Biochemist: The target is a helix-turn-helix transcriptional regulator from Weissella confusa.

Target sequence: MGTQNLAERINEIRTEKNIAIDEIEAAGVSRSQYYRFIRGEASLTAVELWQIEMLFSISFSELMEGVAEKPYQLNIGELAQLPDADLIRERERVMAAYDEQRFPLGMQVMHVINIILARRQGIDYSDDVKALYDDFRKLKSFSLFEMRVTSLIGIDLTPKRFLTLYQKFIESV

Starting minibinder: SMFFLLRLIERYLDRNASEMPKDKVEMIKELIKKAKTPEEVQVVSDEFFDLLLEVIEEQSGGGGFDFDSFLDELFND

Here is the predicted structure of the unmutated complex.
Amino acid sequence: MGTQNLAERINEIRTEKNIAIDEIEAAGVSRSQYYRFIRGEASLTAVELWQIEMLFSISFSELMEGVAEKPYQLNIGELAQLPDADLIRERERVMAAYDEQRFPLGMQVMHVINIILARRQGIDYSDDVKALYDDFRKLKSFSLFEMRVTSLIGIDLTPKRFLTLYQKFIESV
Amino acid sequence: SMFFLLRLIERYLDRNASEMPKDKVEMIKELIKKAKTPEEVQVVSDEFFDLLLEVIEEQSGGGGFDFDSFLDELFND
Repeated sequence: MGTQNLAERINEIRTEKNIAIDEIEAAGVSRSQYYRFIRGEASLTAVELWQIEMLFSISFSELMEGVAEKPYQLNIGELAQLPDADLIRERERVMAAYDEQRFPLGMQVMHVINIILARRQGIDYSDDVKALYDDFRKLKSFSLFEMRVTSLIGIDLTPKRFLTLYQKFIESV
Repeated sequence: SMFFLLRLIERYLDRNASEMPKDKVEMIKELIKKAKTPEEVQVVSDEFFDLLLEVIEEQSGGGGFDFDSFLDELFND
């Protein structure tokens, strides 16, 4: 789990590698933009971030390893091993962290956690499965997130619904 | 990851076999046990897909469900 924001992480790597601000500027990120970025007063474009990654000789994965606030990456095995209290806390965290009007991810992870908890308790979770199904059937292809969630919920789907998601799953492998 | 697909199929069959032809479920489970290559995994996937289509068709046979429209949606998005 990372402990820094993105700007802190980038500047830490820069200083650890002894990379000068002149090199940042030569890579296409102006000196003023970089300073505003590390002060939290500006963001970088995606192209600027890629230029920094190339300059630093790091992958995006290496960059994000130290960052606390990053896109949620579902790990069903890790979630499934948590005690109920930790799952409840994680559910509260994701619902607070992701604006449901802008991002479907928080609600989707909430449904995943609800399903894990309900399976442990032997109670009904069909609404959570349906909500995830309704979201996923609209997609033409799956990324790793949908493949992982489909692997969790697939056993609870009717043959028709399972086959609908299965087709997207195998096309995405 | 191809063996991840086999696990998904097997878990689905284990949970849902009571609604399916037992002989075909057992045939697919035997294919899963023997599958070692991507080509053998594809055979499992194809047989499983066909099994689900049969189940869906049988479940829809008397009820006004439009099986042909379902197939069209499935393959033609």

Structural biologist: The structures and binding effects, however plausible, are all computed rather than measured.

Biochemist: In the binder's third helix, Leu52 rests against target Phe162 and Leu163. How would L52F change engagement?

Structural biologist: It is predicted to weaken engagement greatly. No reliable pose emerges, perhaps because a rigid ring is too bulky here. The starting design remains the current lead.

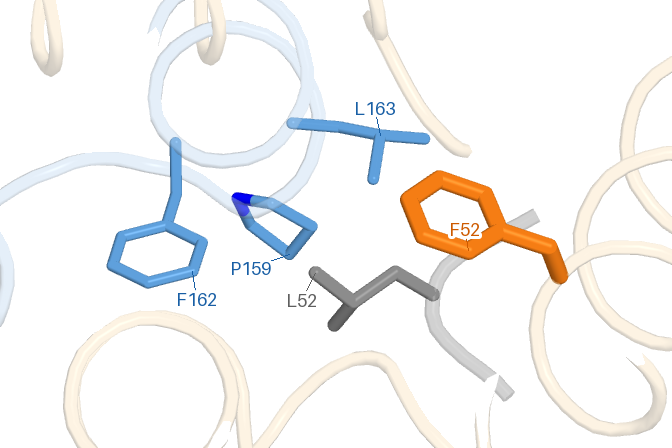
L52F near target Pro159, Phe162 and Leu163, with the variant laid onto the earlier pose, the old side chain gray, the new one orange and target residues blue. Only one of the repeated predictions is pictured each time, with dashes for its possible hydrogen bonds; the text goes by what most predictions agree on, which may be fewer bonds.

Biochemist: Binder Gln59 grazes target Pro159, while binder Leu74 meets target Leu163 and Gln167. Is Q59I/L74M likely to reinforce the interaction?

Structural biologist: No, it is likely to undermine it badly. Ile59 packs against Pro159 and Met74 keeps leucine's partners, though binder Phe49 loses target Tyr166. Neither replacement can be blamed individually.

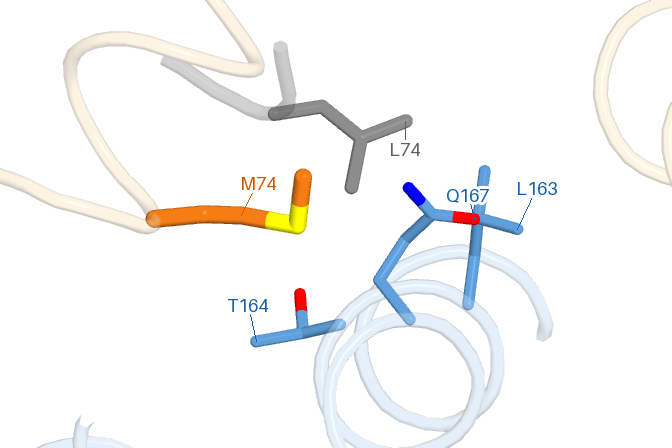
L74M near target Leu163, Thr164 and Gln167, with the old binder laid onto the new pose.

Biochemist: Binder Arg11 hydrogen-bonds to the backbone of target Ser151. What does R11K/L74F, which also alters that same leucine, do to affinity?

Structural biologist: It lowers predicted affinity sharply. Phe74 keeps leucine's partners and adds a backbone hydrogen bond to target Gln167, but Lys11 only brushes target Ile155. Losing arginine's bond may contribute, though the effects are entangled.

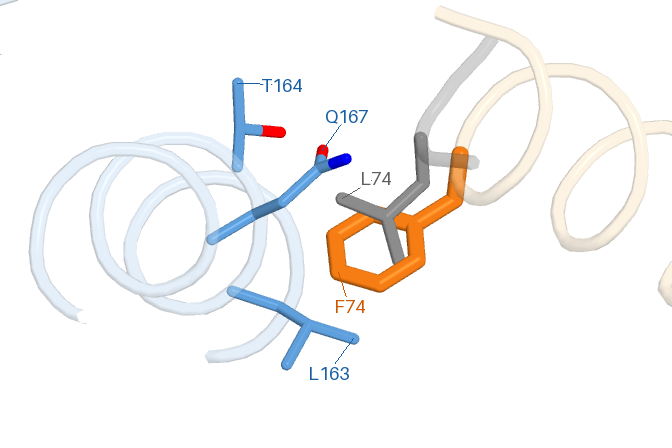
L74F beside target Leu163, Thr164 and Gln167.

Biochemist: Back to binder Leu52, against target Phe162 and Leu163. Does L52M reduce binding?

Structural biologist: No, it increases predicted binding, and this becomes the current lead. Met52 keeps both partners and reaches target Pro159. Binder Leu74 gains target Thr164, while binder Phe49 and Leu53 give up some packing. A flexible, unbranched chain probably fits where a ring cannot.

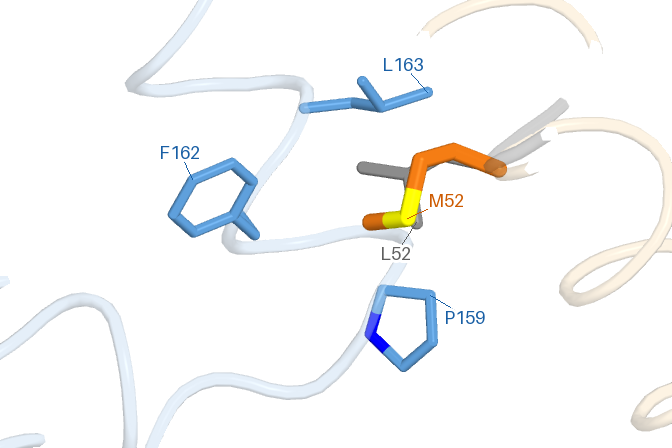
L52M among target Pro159, Phe162 and Leu163.

Biochemist: Binder Tyr12 lies against target Gly154 and Phe162 and hydrogen-bonds to the target's Leu157 backbone; Arg11 bonds to target Ser151. Tell me plainly whether R11L/Y12E helps or harms.

Structural biologist: It harms predicted binding severely, leaving no trustworthy pose. Leucine's side chain cannot hydrogen-bond, and glutamate puts charge by a nonpolar surface; either could be responsible.

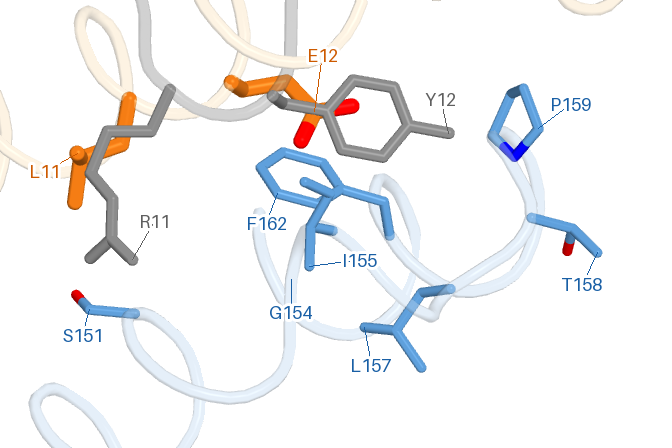
R11L/Y12E near target Ser151, Gly154, Leu157 and Phe162.

Biochemist: In the binder's fourth helix, Phe75 touches target Gln167. How would F75K change engagement?

Structural biologist: Predicted engagement is essentially unchanged, so the current lead stays. Lys75 finds no lasting partner, suggesting the ring's contact is dispensable.

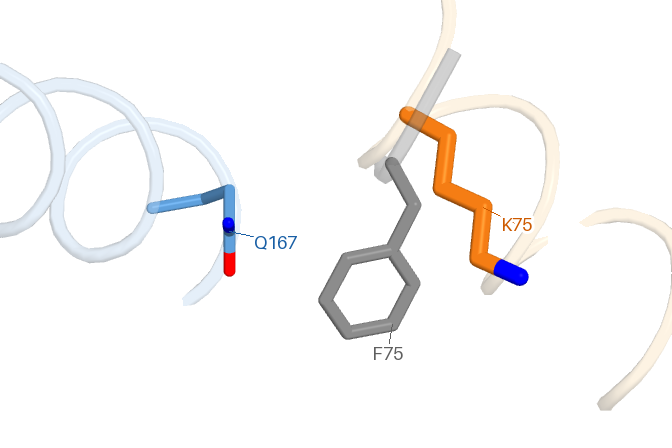
F75K near target Gln167.

Biochemist: Binder Asp77 just skims target Lys140. Is the interaction likely to be reinforced by Y12R/D77N, which also removes the tyrosine against target Gly154 and Phe162?

Structural biologist: No, it is likely to be greatly undermined. Arg12 bonds to the target backbone at Gly154 and Leu157 and still meets Phe162, while Asn77 remains peripheral. Those bonds may not make up for the ring, but this pair cannot establish that.

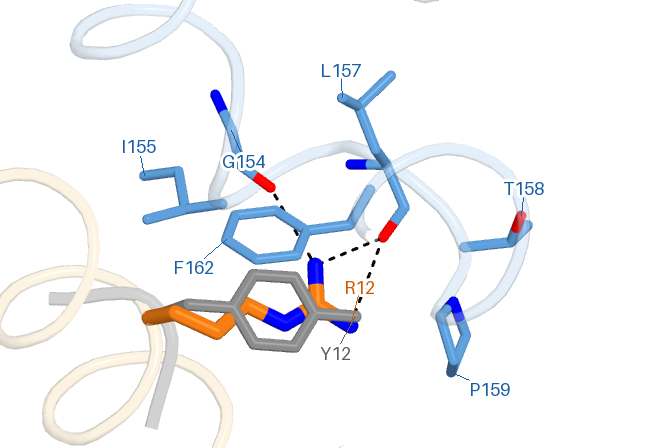
Y12R beside target Gly154, Leu157 and Phe162.

Biochemist: Binder Ile9, in the first helix, leans on target Tyr166. What does I9N do to affinity?

Structural biologist: It lowers the expected affinity. Asn9 keeps the packing and adds a hydrogen bond to Tyr166, so the contacts don't explain the decline.

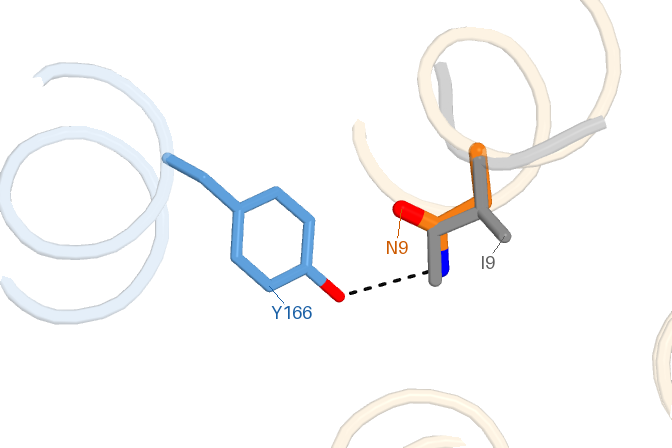
I9N beside target Tyr166.

Biochemist: Binder Ser60, in the third helix, has no stable contact with the target. Does S60E reduce binding?

Structural biologist: No, modelled binding increases, and S60E joins L52M in the current lead. Glu60 has no stable contact either, but binder Leu53 regains target Leu163. The benefit may be indirect, since glutamate favors helices more than serine does.

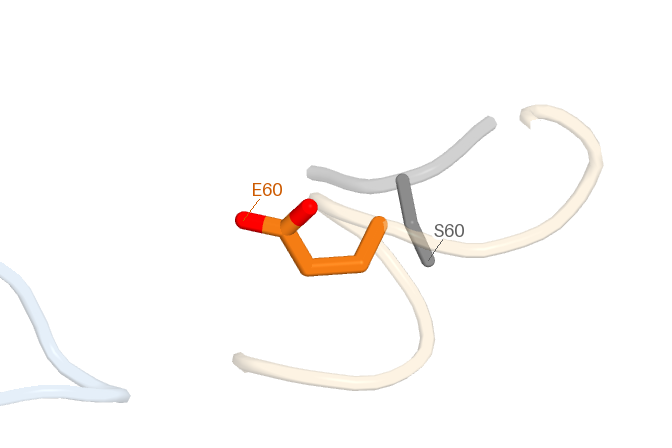
S60E, with no target residue close enough to draw.

Biochemist: Binder Ser45 hydrogen-bonds to target Tyr166. Does S45K help or harm?

Structural biologist: Neither, really, in the prediction, so serine stays. Lys45 trades the bond for packing against target Ile170, and binder Leu53 loses target Leu163. The gains and losses may cancel.

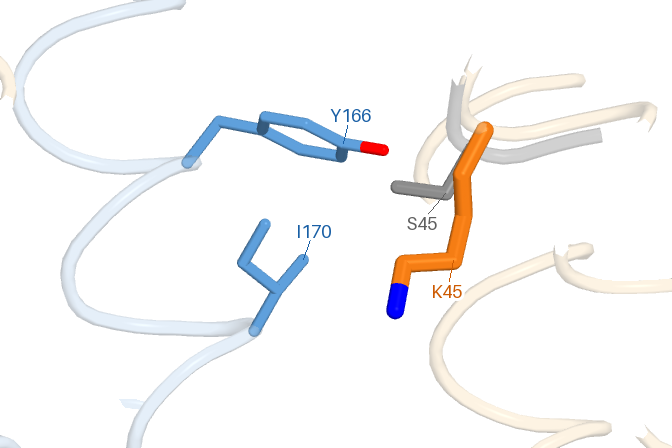
S45K near target Tyr166 and Ile170.

Biochemist: Binder Leu5 nestles against target Tyr166, Phe169 and Ile170. How would L5Y change engagement?

Structural biologist: It weakens computed engagement. Tyr5 keeps Phe169 and Ile170 but exchanges Tyr166 for target Val173. Compact leucine probably suits this hydrophobic patch better.

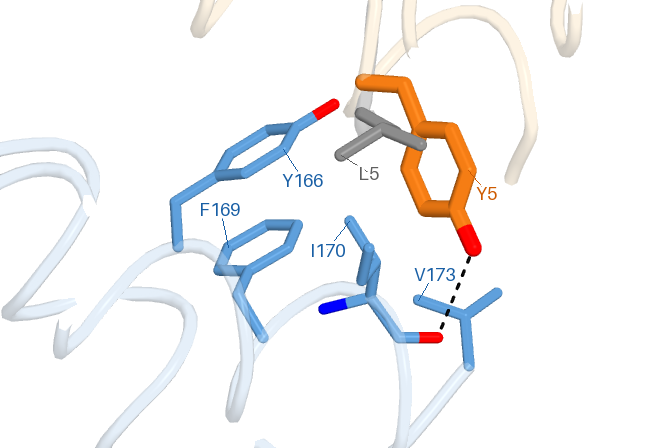
L5Y among target Tyr166, Phe169, Ile170 and Val173.

Biochemist: Binder Ile9 touches target Tyr166, and binder Phe49 lies by target Leu163 and Tyr166. Is I9D/F49M likely to reinforce the interaction?

Structural biologist: No, it is likely left as is, and neither is kept. Asp9 packs and hydrogen-bonds with Tyr166, Met49 contacts Leu163 and Tyr166, and binder Leu8 gains Tyr166. Given asparagine's result, either aspartate is better tolerated or Met49 compensates.

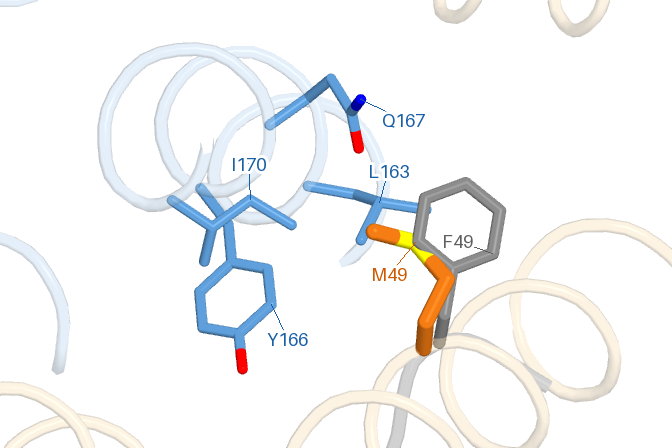
F49M near target Leu163 and Tyr166.

Biochemist: Binder Phe4 covers target Met147, Arg148, Ser151 and Phe169. Binder Arg15 touches target Ile155 and forms a salt bridge with target Asp156. What does F4M/R15Y do to affinity?

Structural biologist: It raises predicted affinity, and both enter the current lead. Met4 exchanges Ser151 for target Leu144, while Tyr15 keeps Ile155 without the salt bridge. Binder Leu74 loses target Leu163. Better nonpolar fit may explain the gain, but neither replacement earns sole credit.

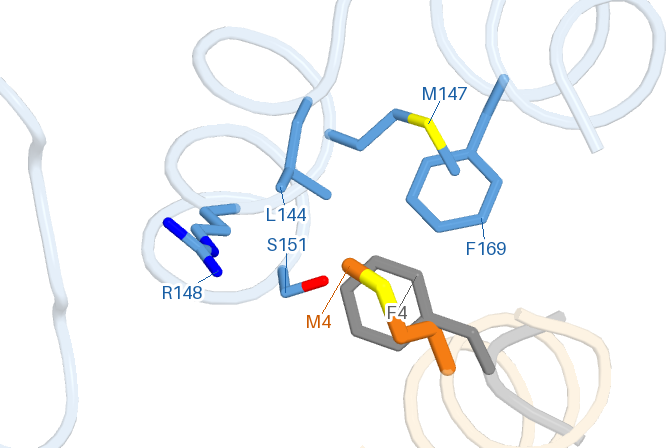
F4M among target Leu144, Met147, Arg148, Ser151 and Phe169.

Biochemist: In this lead, binder Ser45 still bonds to target Tyr166. Does S45K reduce binding here?

Structural biologist: No, predicted binding holds, and serine is retained. Lys45 again meets target Ile170, and binder Leu74 recovers target Leu163. Serine's bond appears replaceable.

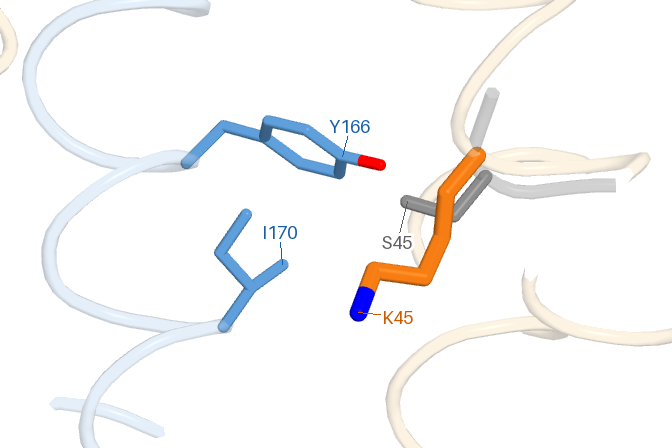
S45K beside target Tyr166 and Ile170.

Biochemist: Binder Tyr12 still meets target Gly154, Phe162 and the Leu157 backbone. Does Y12Q alone help or harm?

Structural biologist: It harms modelled binding. Gln12 keeps only Phe162, and binder Met52 loses that same target residue. Tyrosine probably matters because it combines a broad packing surface with a hydroxyl that reaches the backbone, consistent with the glutamate and arginine trials.

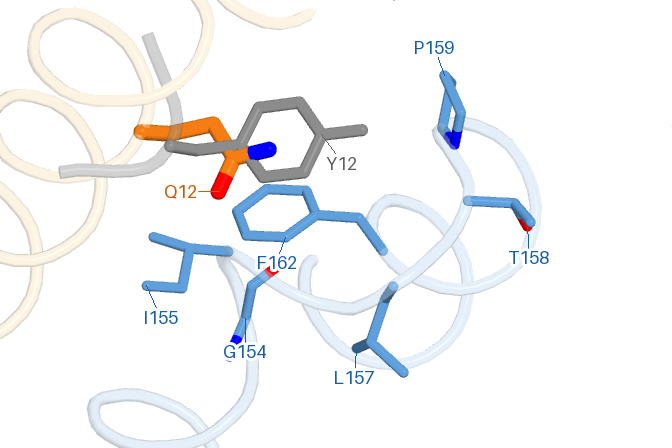
Y12Q near target Gly154, Leu157 and Phe162.

Biochemist: Binder Gln59 now rests on target Pro159. How would Q59E change engagement?

Structural biologist: Expected engagement stays about the same, so glutamine remains. Glu59 keeps that contact, which presumably depends more on shape than on charge.

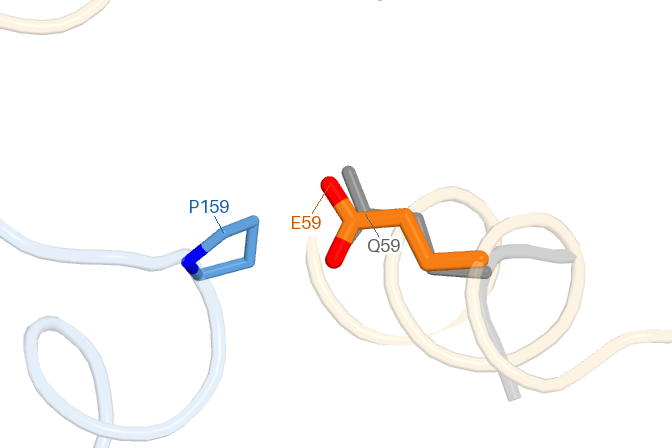
Q59E beside target Pro159.

Biochemist: Binder Leu74 now sits against target Thr164. Is L74I likely to reinforce the interaction?

Structural biologist: No, it is likely left as is, and leucine stays. Ile74 also meets Thr164, suggesting that a similarly sized hydrophobic side chain serves equally well.

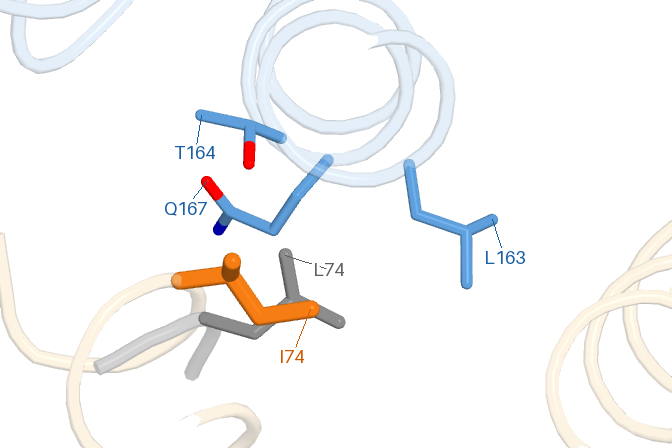
L74I near target Leu163, Thr164 and Gln167.

Biochemist: Which design comes out best overall?

Structural biologist: The one carrying F4M/R15Y/L52M/S60E. Its predicted binding is far better than the starting design's, and its interface is modelled with confidence.

Final sequence: SMFMLLRLIERYLDYNASEMPKDKVEMIKELIKKAKTPEEVQVVSDEFFDLMLEVIEEQEGGGGFDFDSFLDELFND

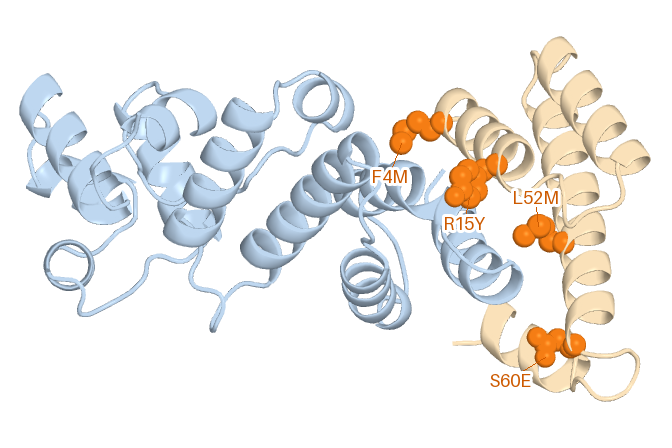
The final complex, with the target pale blue, the binder pale orange and side chains that differ from the start as orange spheres.

Biochemist: What does this target want from a binder?

Structural biologist: The predictions favor mostly hydrophobic coverage of the target's helical surface, edged by hydrogen bonds to its backbone. In the binder's first helix, they favor compact Leu5 against target Tyr166, Phe169 and Ile170, Ile9 against Tyr166, and aromatic Tyr12 by Gly154, Leu157 and Phe162. Met4 and Tyr15 are favored as a pair. Keeping Arg11 for its bond to target Ser151 looks prudent, although it is never replaced alone.

In the third helix, flexible Met52 suits target Pro159, Phe162 and Leu163, and Glu60 seems to help from outside the interface. Binder Leu8, Phe48, Ile56 and Phe70 add nonpolar packing, though their importance is untested. Binder positions 45, 59, 74 and 75 tolerate the single replacements tried there.

The predictions argue against phenylalanine at binder position 52, tyrosine at 5, asparagine at 9 and giving up the tyrosine at 12. An added hydrogen bond alone is no reason to expect tighter binding.